Q: What are the target and the starting antibody?

A: The target is a bacterial translation elongation factor-like protein: MKEQKPIGEVTHFYGHLGVAIVKFNKVVTVGTTLRFKGATTDFEETVGSMQYDHKSVEGAKKGQEVGLKVKQKAREGDLVFQV

The starting Fv, numbered sequentially along each chain, is: VH: DVQLQESGPSLVKPSQTLSLTCSVTGDSIDNLVLSWIRKFPGNRLEYMGYVYLEDDKGYNPSLKSRISITRDTSKNQYYLDLNSVTTEDTATYYCANMAGDYWGQGTLVTVSA VL: DIVLTQSPATLSVTPGNSVSLSCRASQSIRDNLHWYQQKSHESPRLLIKAASERLSGIPSRFSGSGSGTDFTLSINSVETEDFGMYFCQQVRNQIYTFGGGTKLEIK

Modelled complex:
Amino acid sequence: MKEQKPIGEVTHFYGHLGVAIVKFNKVVTVGTTLRFKGATTDFEETVGSMQYDHKSVEGAKKGQEVGLKVKQKAREGDLVFQV
Amino acid sequence: DVQLQESGPSLVKPSQTLSLTCSVTGDSIDNLVLSWIRKFPGNRLEYMGYVYLEDDKGYNPSLKSRISITRDTSKNQYYLDLNSVTTEDTATYYCANMAGDYWGQGTLVTVSA
Amino acid sequence: DIVLTQSPATLSVTPGNSVSLSCRASQSIRDNLHWYQQKSHESPRLLIKAASERLSGIPSRFSGSGSGTDFTLSINSVETEDFGMYFCQQVRNQIYTFGGGTKLEIK
Repeated sequence: MKEQKPIGEVTHFYGHLGVAIVKFNKVVTVGTTLRFKGATTDFEETVGSMQYDHKSVEGAKKGQEVGLKVKQKAREGDLVFQV
Repeated sequence: DVQLQESGPSLVKPSQTLSLTCSVTGDSIDNLVLSWIRKFPGNRLEYMGYVYLEDDKGYNPSLKSRISITRDTSKNQYYLDLNSVTTEDTATYYCANMAGDYWGQGTLVTVSA
Repeated sequence: DIVLTQSPATLSVTPGNSVSLSCRASQSIRDNLHWYQQKSHESPRLLIKAASERLSGIPSRFSGSGSGTDFTLSINSVETEDFGMYFCQQVRNQIYTFGGGTKLEIK
């Protein structure tokens, strides 16, 4: 099993919407399976949609903060890995 | 509203390269991830591959040595090149966004001598 | 690779009756499954995403269920415009493979 570096970090979570704001350090597209991991967080989510600047986008560029719909709670500071 | 449109030749000879264009209106291709999908006679669908940015793409392993998917942001277009075609590559070719809610109309390509 | 097996291959139904179409994945894909309808001479139309989320504009007689490896598309009271091909697609891995399809036909 190869050790993985995080590809992003959760910078905000809107619990009423189920939306995690993630800043990615590499390009990520819809269809990528992510693992969210933190002190109280550990779940996988395949990206079904993204939003940037109030618009649906299908990819995140390096350094962008994008909104991801997630089915489980994430917290600020959670790390994001590509599975 | 996003619209996708395939274009290219409808007839290609065996051993040639099949080249198709997907033209996009209603959004910048920088906001999309494009998939190429084909439907064979007999109604089988095959996912061929995708592209987002120039270096972020993936190909179906069954086509890996023959397929190239590229894009041109200035023309808002995507391209499919499939090398060394045979009659088994006869299919209707579609472009679609990766989420699957926008599809082109499809273009039938026949590979025949 | 994730293999999707759809059954039956052909399903004959009298309009007004209800049907269920099956899609089985070779490994767990959780809810990462889409359902498409494709009528003759048309492009595929996305009906259901994420196993059970019906898209806007899709009639309520269509519903999806299942998770893991076993998925079902249900059509209550089939209408004449519903005849055609139905495909499932796994969306867990980025090379999004399709099932072999179920043909829904009048009989």

Q: Where do they meet?

A: The heavy chain covers target Val27 to Val30 and Lys55 to Gly59, while the light chain reaches target Gly31 to Thr33, Glu44, Thr46 and Lys71. All structures and outcomes here come from computation, not experiment.

Q: Do heavy D56W and light D31L sacrifice binding strength?

A: Yes, predicted strength drops. Heavy Asp56 in CDR-H2 rests against target Val27, and light Asp31 in CDR-L1 forms a salt bridge with target Lys71, which leucine cannot do. The mutant has no reliable pose, so the starting design remains the working design.

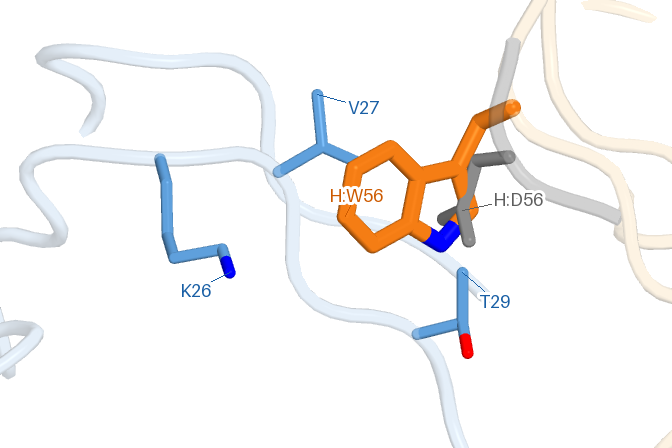
Heavy D56W beside target Lys26, Val27 and Thr29, with the old side chain gray, the new orange and target residues blue. In every panel, a dashed line is a polar contact in that particular model; the text counts only contacts that most of the models share.

Q: Claim: heavy N31R with light D31Y beats the working design. Agree or disagree?

A: Agree, it is predicted to bind better and becomes the working design. In CDR-H1, Arg31 keeps asparagine's contact with target Val57 and backbone hydrogen bond to target Glu58, and also lies against target Lys55 despite their like charges. Light Tyr31 trades its salt bridge for packing on target Lys71 and a hydrogen bond to target Glu45. These additions apparently outweigh further lost bridges, from heavy Asp27 to target Lys55 and light Arg30 to target Glu44.

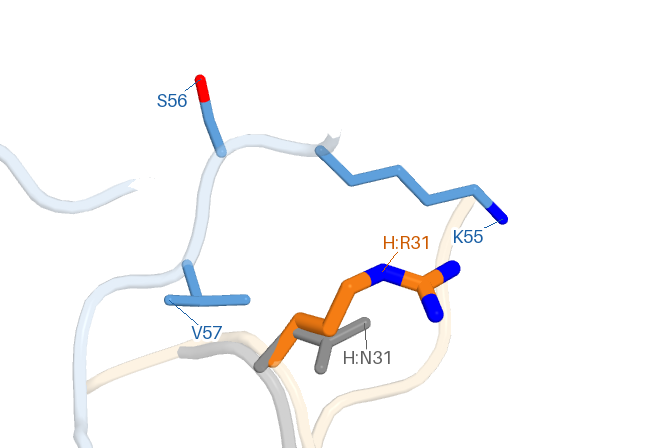
Heavy N31R with target Lys55, Ser56 and Val57.

Q: Are heavy R31E, light Y31A and light N32D a gain or a loss?

A: Seemingly a large loss, with no dependable pose predicted. Glutamate might be expected to suit target Lys55, but the mutant also removes the light Tyr31 ring and puts a charge on light Asn32, which hydrogen-bonds to target Thr46.

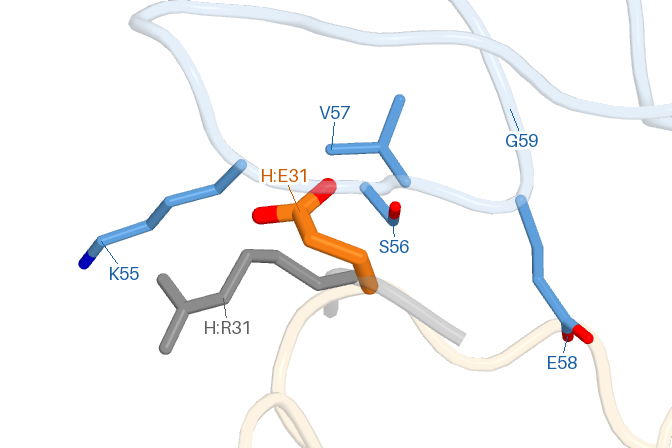
Heavy R31E beside target Lys55 to Gly59.

Q: Do heavy D30Q and light R92N cost binding strength?

A: Yes, predicted strength falls sharply, and the pose is uncertain. Heavy Asp30 pairs with target Lys61, and light Arg92 in CDR-L3 with target Glu44. Neutral amides cannot form these salt bridges, which may explain the loss.

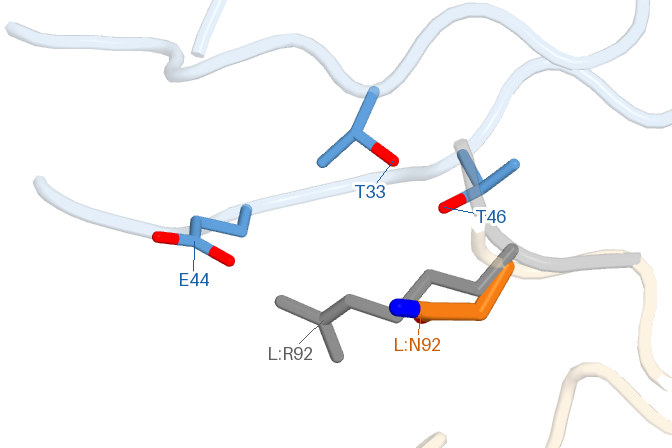
Light R92N, overlaid on the earlier pose, with target Thr33, Glu44 and Thr46.

Q: Claim: heavy M98K with light Y31E and N93D is a better binder. Agree?

A: Agree, it is predicted to bind far better, and all three replacements carry forward. In CDR-H3, Lys98 packs against target Val30 as methionine does, but its amine adds a hydrogen bond to that residue's backbone. Light Glu31 gives up tyrosine's hydrogen bond and only grazes target Lys71, while light Asp93 stays peripheral. Light Arg30 regains its bridge to target Glu44, light Arg92 settles against target Thr33, and light Gln94 bonds to target Thr29. No single replacement can take the credit.

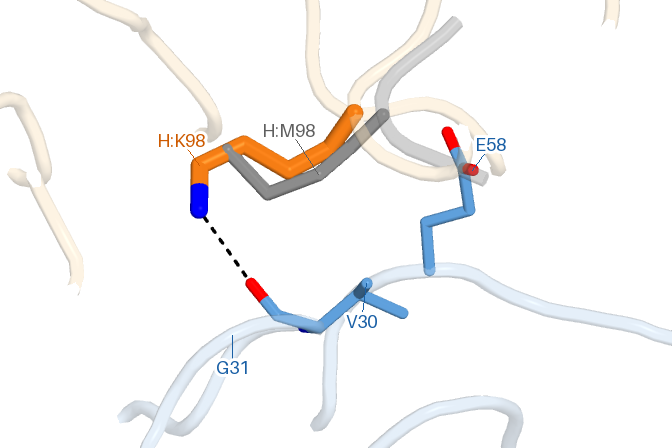
Heavy M98K with target Val30, Gly31 and Glu58.

Q: Are light R92S, D93H and Y96F a gain or a loss?

A: A predicted loss. Serine gives up Arg92's hydrogen bonds to target Thr33 and bridge to target Glu44, probably because it is short and uncharged. His93 finds no steady partner, while Phe96 covers target Gly31 as tyrosine does. Heavy Lys98 gains a bond to target Thr29, but light Gln94 loses one.

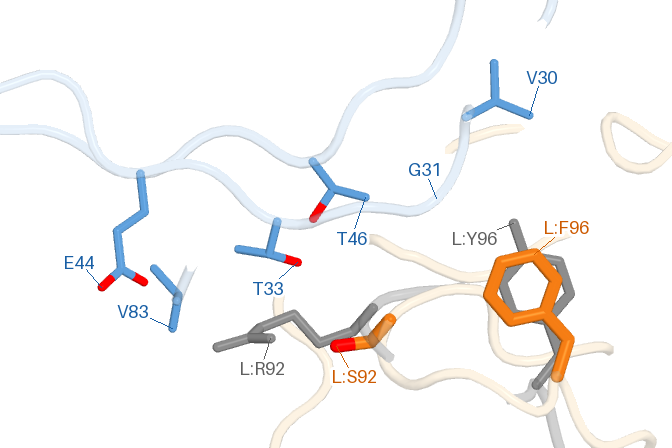
Light R92S and Y96F with target Gly31, Thr33, Glu44 and Thr46.

Q: Do heavy Y52T and light Y96L sacrifice strength?

A: Yes, severely, in a prediction that yields no trustworthy pose. Heavy Tyr52 lies across target Val27, Thr29 and Gly59, hydrogen-bonding to the Gly59 backbone. Threonine probably cannot span that patch, and light Leu96 lacks a flat ring to cover target Gly31.

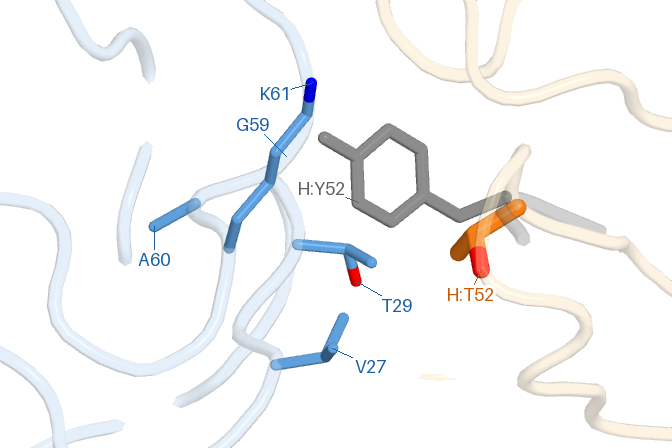
Heavy Y52T with target Val27, Thr29 and Gly59.

Q: Claim: heavy L32N and Y52Q with light E31Y improve binding. Agree?

A: Disagree; predicted binding is far worse, with no clear pose. Heavy Leu32 and light Glu31 only brush the target, so suspicion falls on heavy Tyr52. Glutamine can hydrogen-bond but lacks its broad packing face.

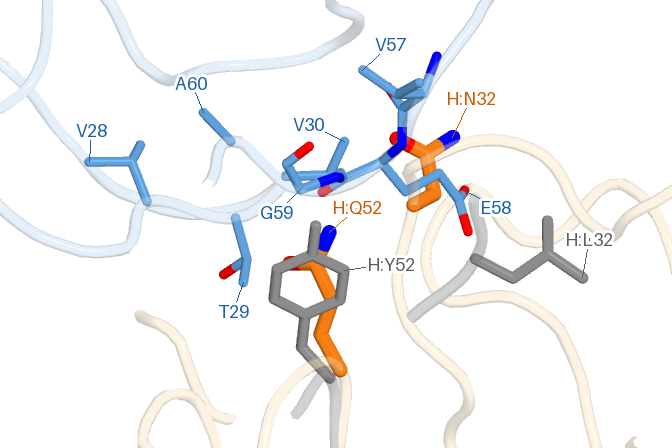
Heavy Y52Q and L32N, overlaid on the earlier pose, near target Thr29, Glu58 and Gly59.

Q: Are heavy V33A, N97F and A99M a gain or a loss?

A: Seemingly a large loss, and the model settles on no pose. All three original residues hydrogen-bond to target Glu58, Val33 and Ala99 through their backbones. Phenylalanine lacks Asn97's amide, methionine may crowd the site, and alanine offers less packing than Val33.

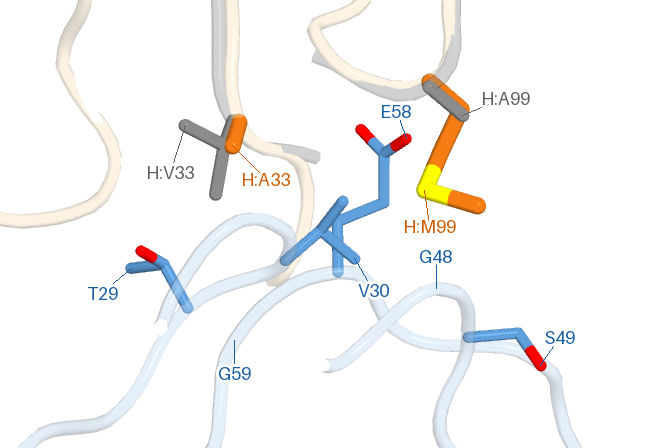
Heavy A99M and V33A, overlaid on the earlier pose, with target Thr29, Val30 and Glu58.

Q: Do heavy V33H and Y52R with light V91I weaken binding?

A: Yes, greatly in the prediction, leaving the pose unresolved. Heavy Val33 and Tyr52 both pack against target Thr29, where bulkier histidine and charged arginine may fit poorly. Light Val91 only skims target Thr46.

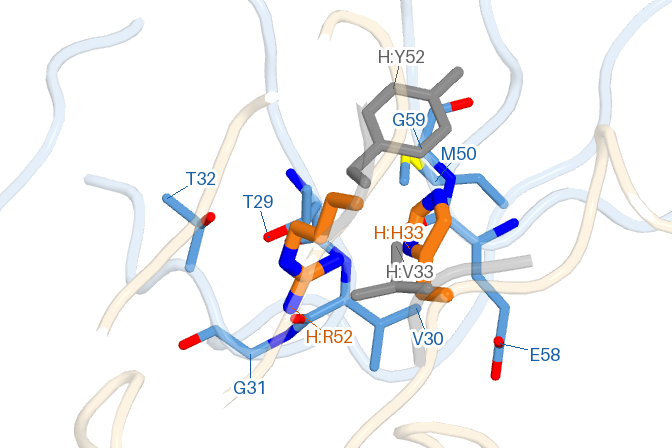
Heavy Y52R and V33H, overlaid on the earlier pose, with target Thr29, Glu58 and Gly59.

Q: Claim: heavy R31T, L32N and Y52H make a better binder. Agree?

A: Disagree; it is predicted to be far worse, without a credible pose. Histidine keeps a ring but has less reach than Tyr52, and threonine may be too short to replace Arg31 along target Lys55 and Val57.

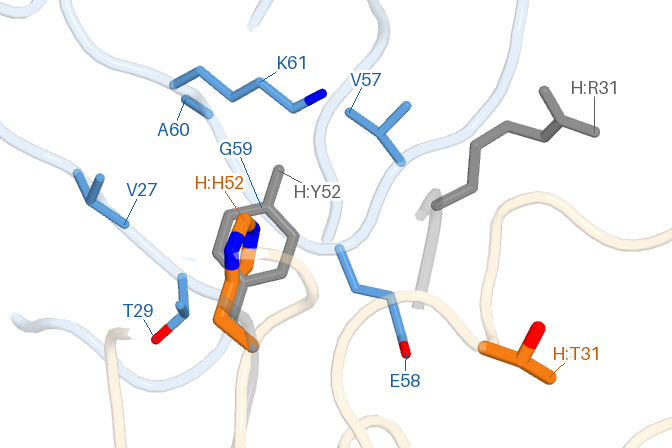
Heavy Y52H and R31T, overlaid on the earlier pose, with target Val27, Thr29, Val57 and Gly59.

Q: Are heavy L32I, light N32G and light D93L a gain or a loss?

A: A large predicted loss. Heavy Ile32 packs more closely on target Glu58, but light Gly32 has no side chain to keep asparagine's packing and hydrogen bond at target Thr46, a plausible cause. Light Leu93 merely brushes target Val83, and light Arg92 stops packing against target Thr33.

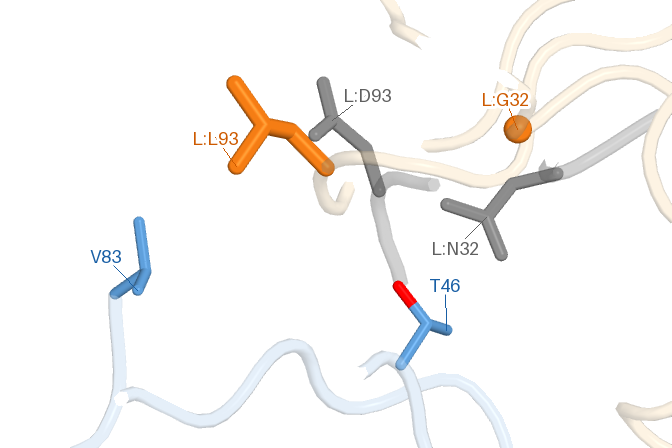
Light N32G and D93L with target Thr46 and Val83.

Q: Do heavy R31G, D56E and K98I sacrifice strength?

A: Yes, predicted strength drops steeply. Gly31 keeps the backbone bond to target Glu58 but loses the packing on target Lys55 and Val57. Ile98 touches target Val30 and Glu58 but has no amine for the Val30 backbone. Glu56 keeps the contact with target Val27, so the other replacements look likelier causes.

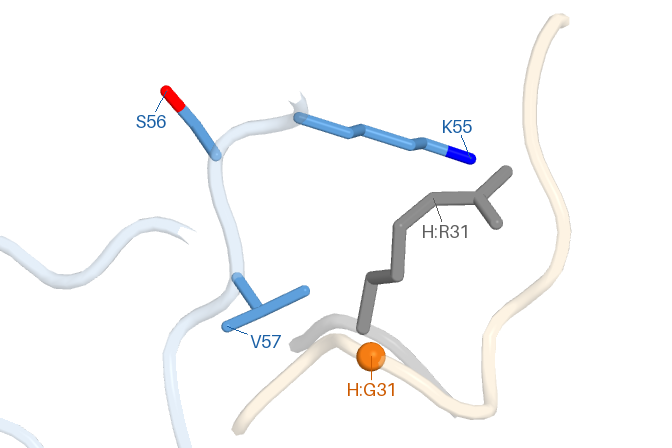
Heavy R31G with target Lys55, Ser56 and Val57.

Q: Claim: heavy R31W with K98W binds better. Agree?

A: Disagree; predicted binding is far worse, and no convincing pose emerges. Rigid indole rings may not fit where flexible Arg31 and Lys98 lie against target Val57 and Val30, respectively.

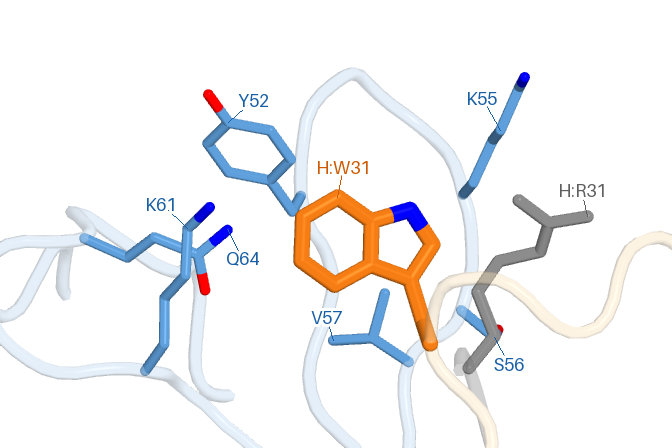
Heavy R31W with target Lys55, Val57 and Lys61.

Q: Are heavy L53V, heavy D56E and light R30S a gain or a loss?

A: Seemingly a gain, so the mutant becomes the working design, though the modelled contacts do not explain why. Heavy Val53 touches target Lys61 less than leucine does, heavy Glu56 stays against target Val27, and light Ser30 gives up the bridge to target Glu44.

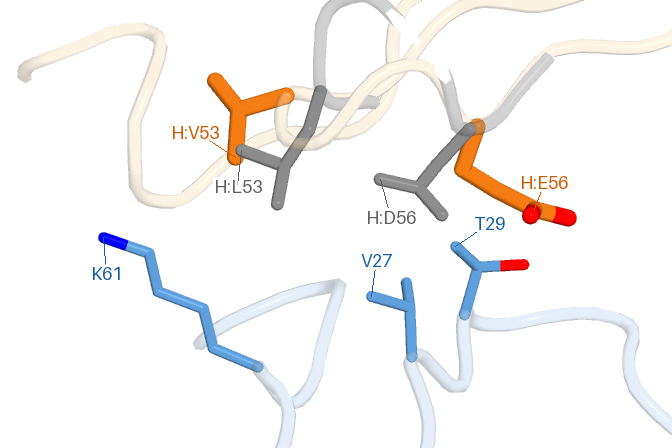
Heavy D56E and L53V with target Val27, Thr29 and Lys61.

Q: Which design is best overall?

A: That last mutant, with a confidently modelled interface and far better predicted binding than the start. It carries heavy N31R, L53V, D56E and M98K, and light R30S, D31E and N93D: VH: DVQLQESGPSLVKPSQTLSLTCSVTGDSIDRLVLSWIRKFPGNRLEYMGYVYVEDEKGYNPSLKSRISITRDTSKNQYYLDLNSVTTEDTATYYCANKAGDYWGQGTLVTVSA VL: DIVLTQSPATLSVTPGNSVSLSCRASQSISENLHWYQQKSHESPRLLIKAASERLSGIPSRFSGSGSGTDFTLSINSVETEDFGMYFCQQVRDQIYTFGGGTKLEIK

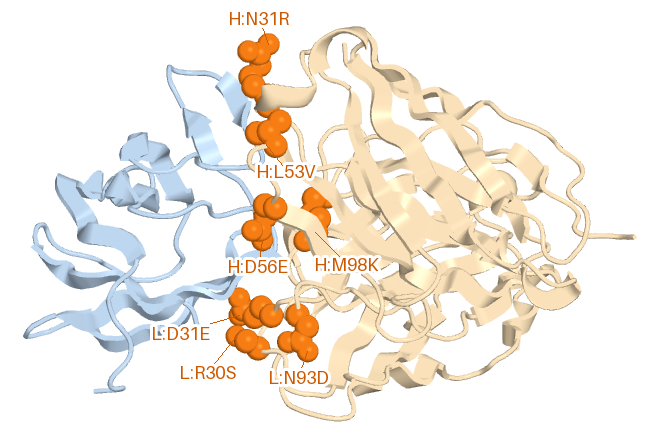
The final complex, with the target pale blue, the binder pale orange and side chains differing from the start as orange spheres.

Q: What does this target want from a binder?

A: With replacements always grouped, individual roles are inferences. The predictions favor hydrogen bonds around target Glu58 from heavy Val33, Asn97, Ala99 and the backbone of heavy residue 31. They favor tyrosine at heavy 52 across target Val27, Thr29 and Gly59, and long, flexible side chains at heavy 31 and 98, with a donor for the target Val30 backbone.

In the light chain, they favor Asn32 at target Thr46, Arg92 at target Thr33 and Glu44, Gln94 at target Thr29 and Thr32, and a ring at 96 over target Gly31. Acidic residues suit the lysines: heavy Asp30 bridges to target Lys61, and light Glu31 and Glu53 to target Lys71 in the final model. Light Arg30 appears dispensable.

They disfavor mutants that replace heavy Tyr52, shorten light Asn32 or Arg92, crowd target Glu58, or introduce tryptophan at heavy 31, 56 or 98.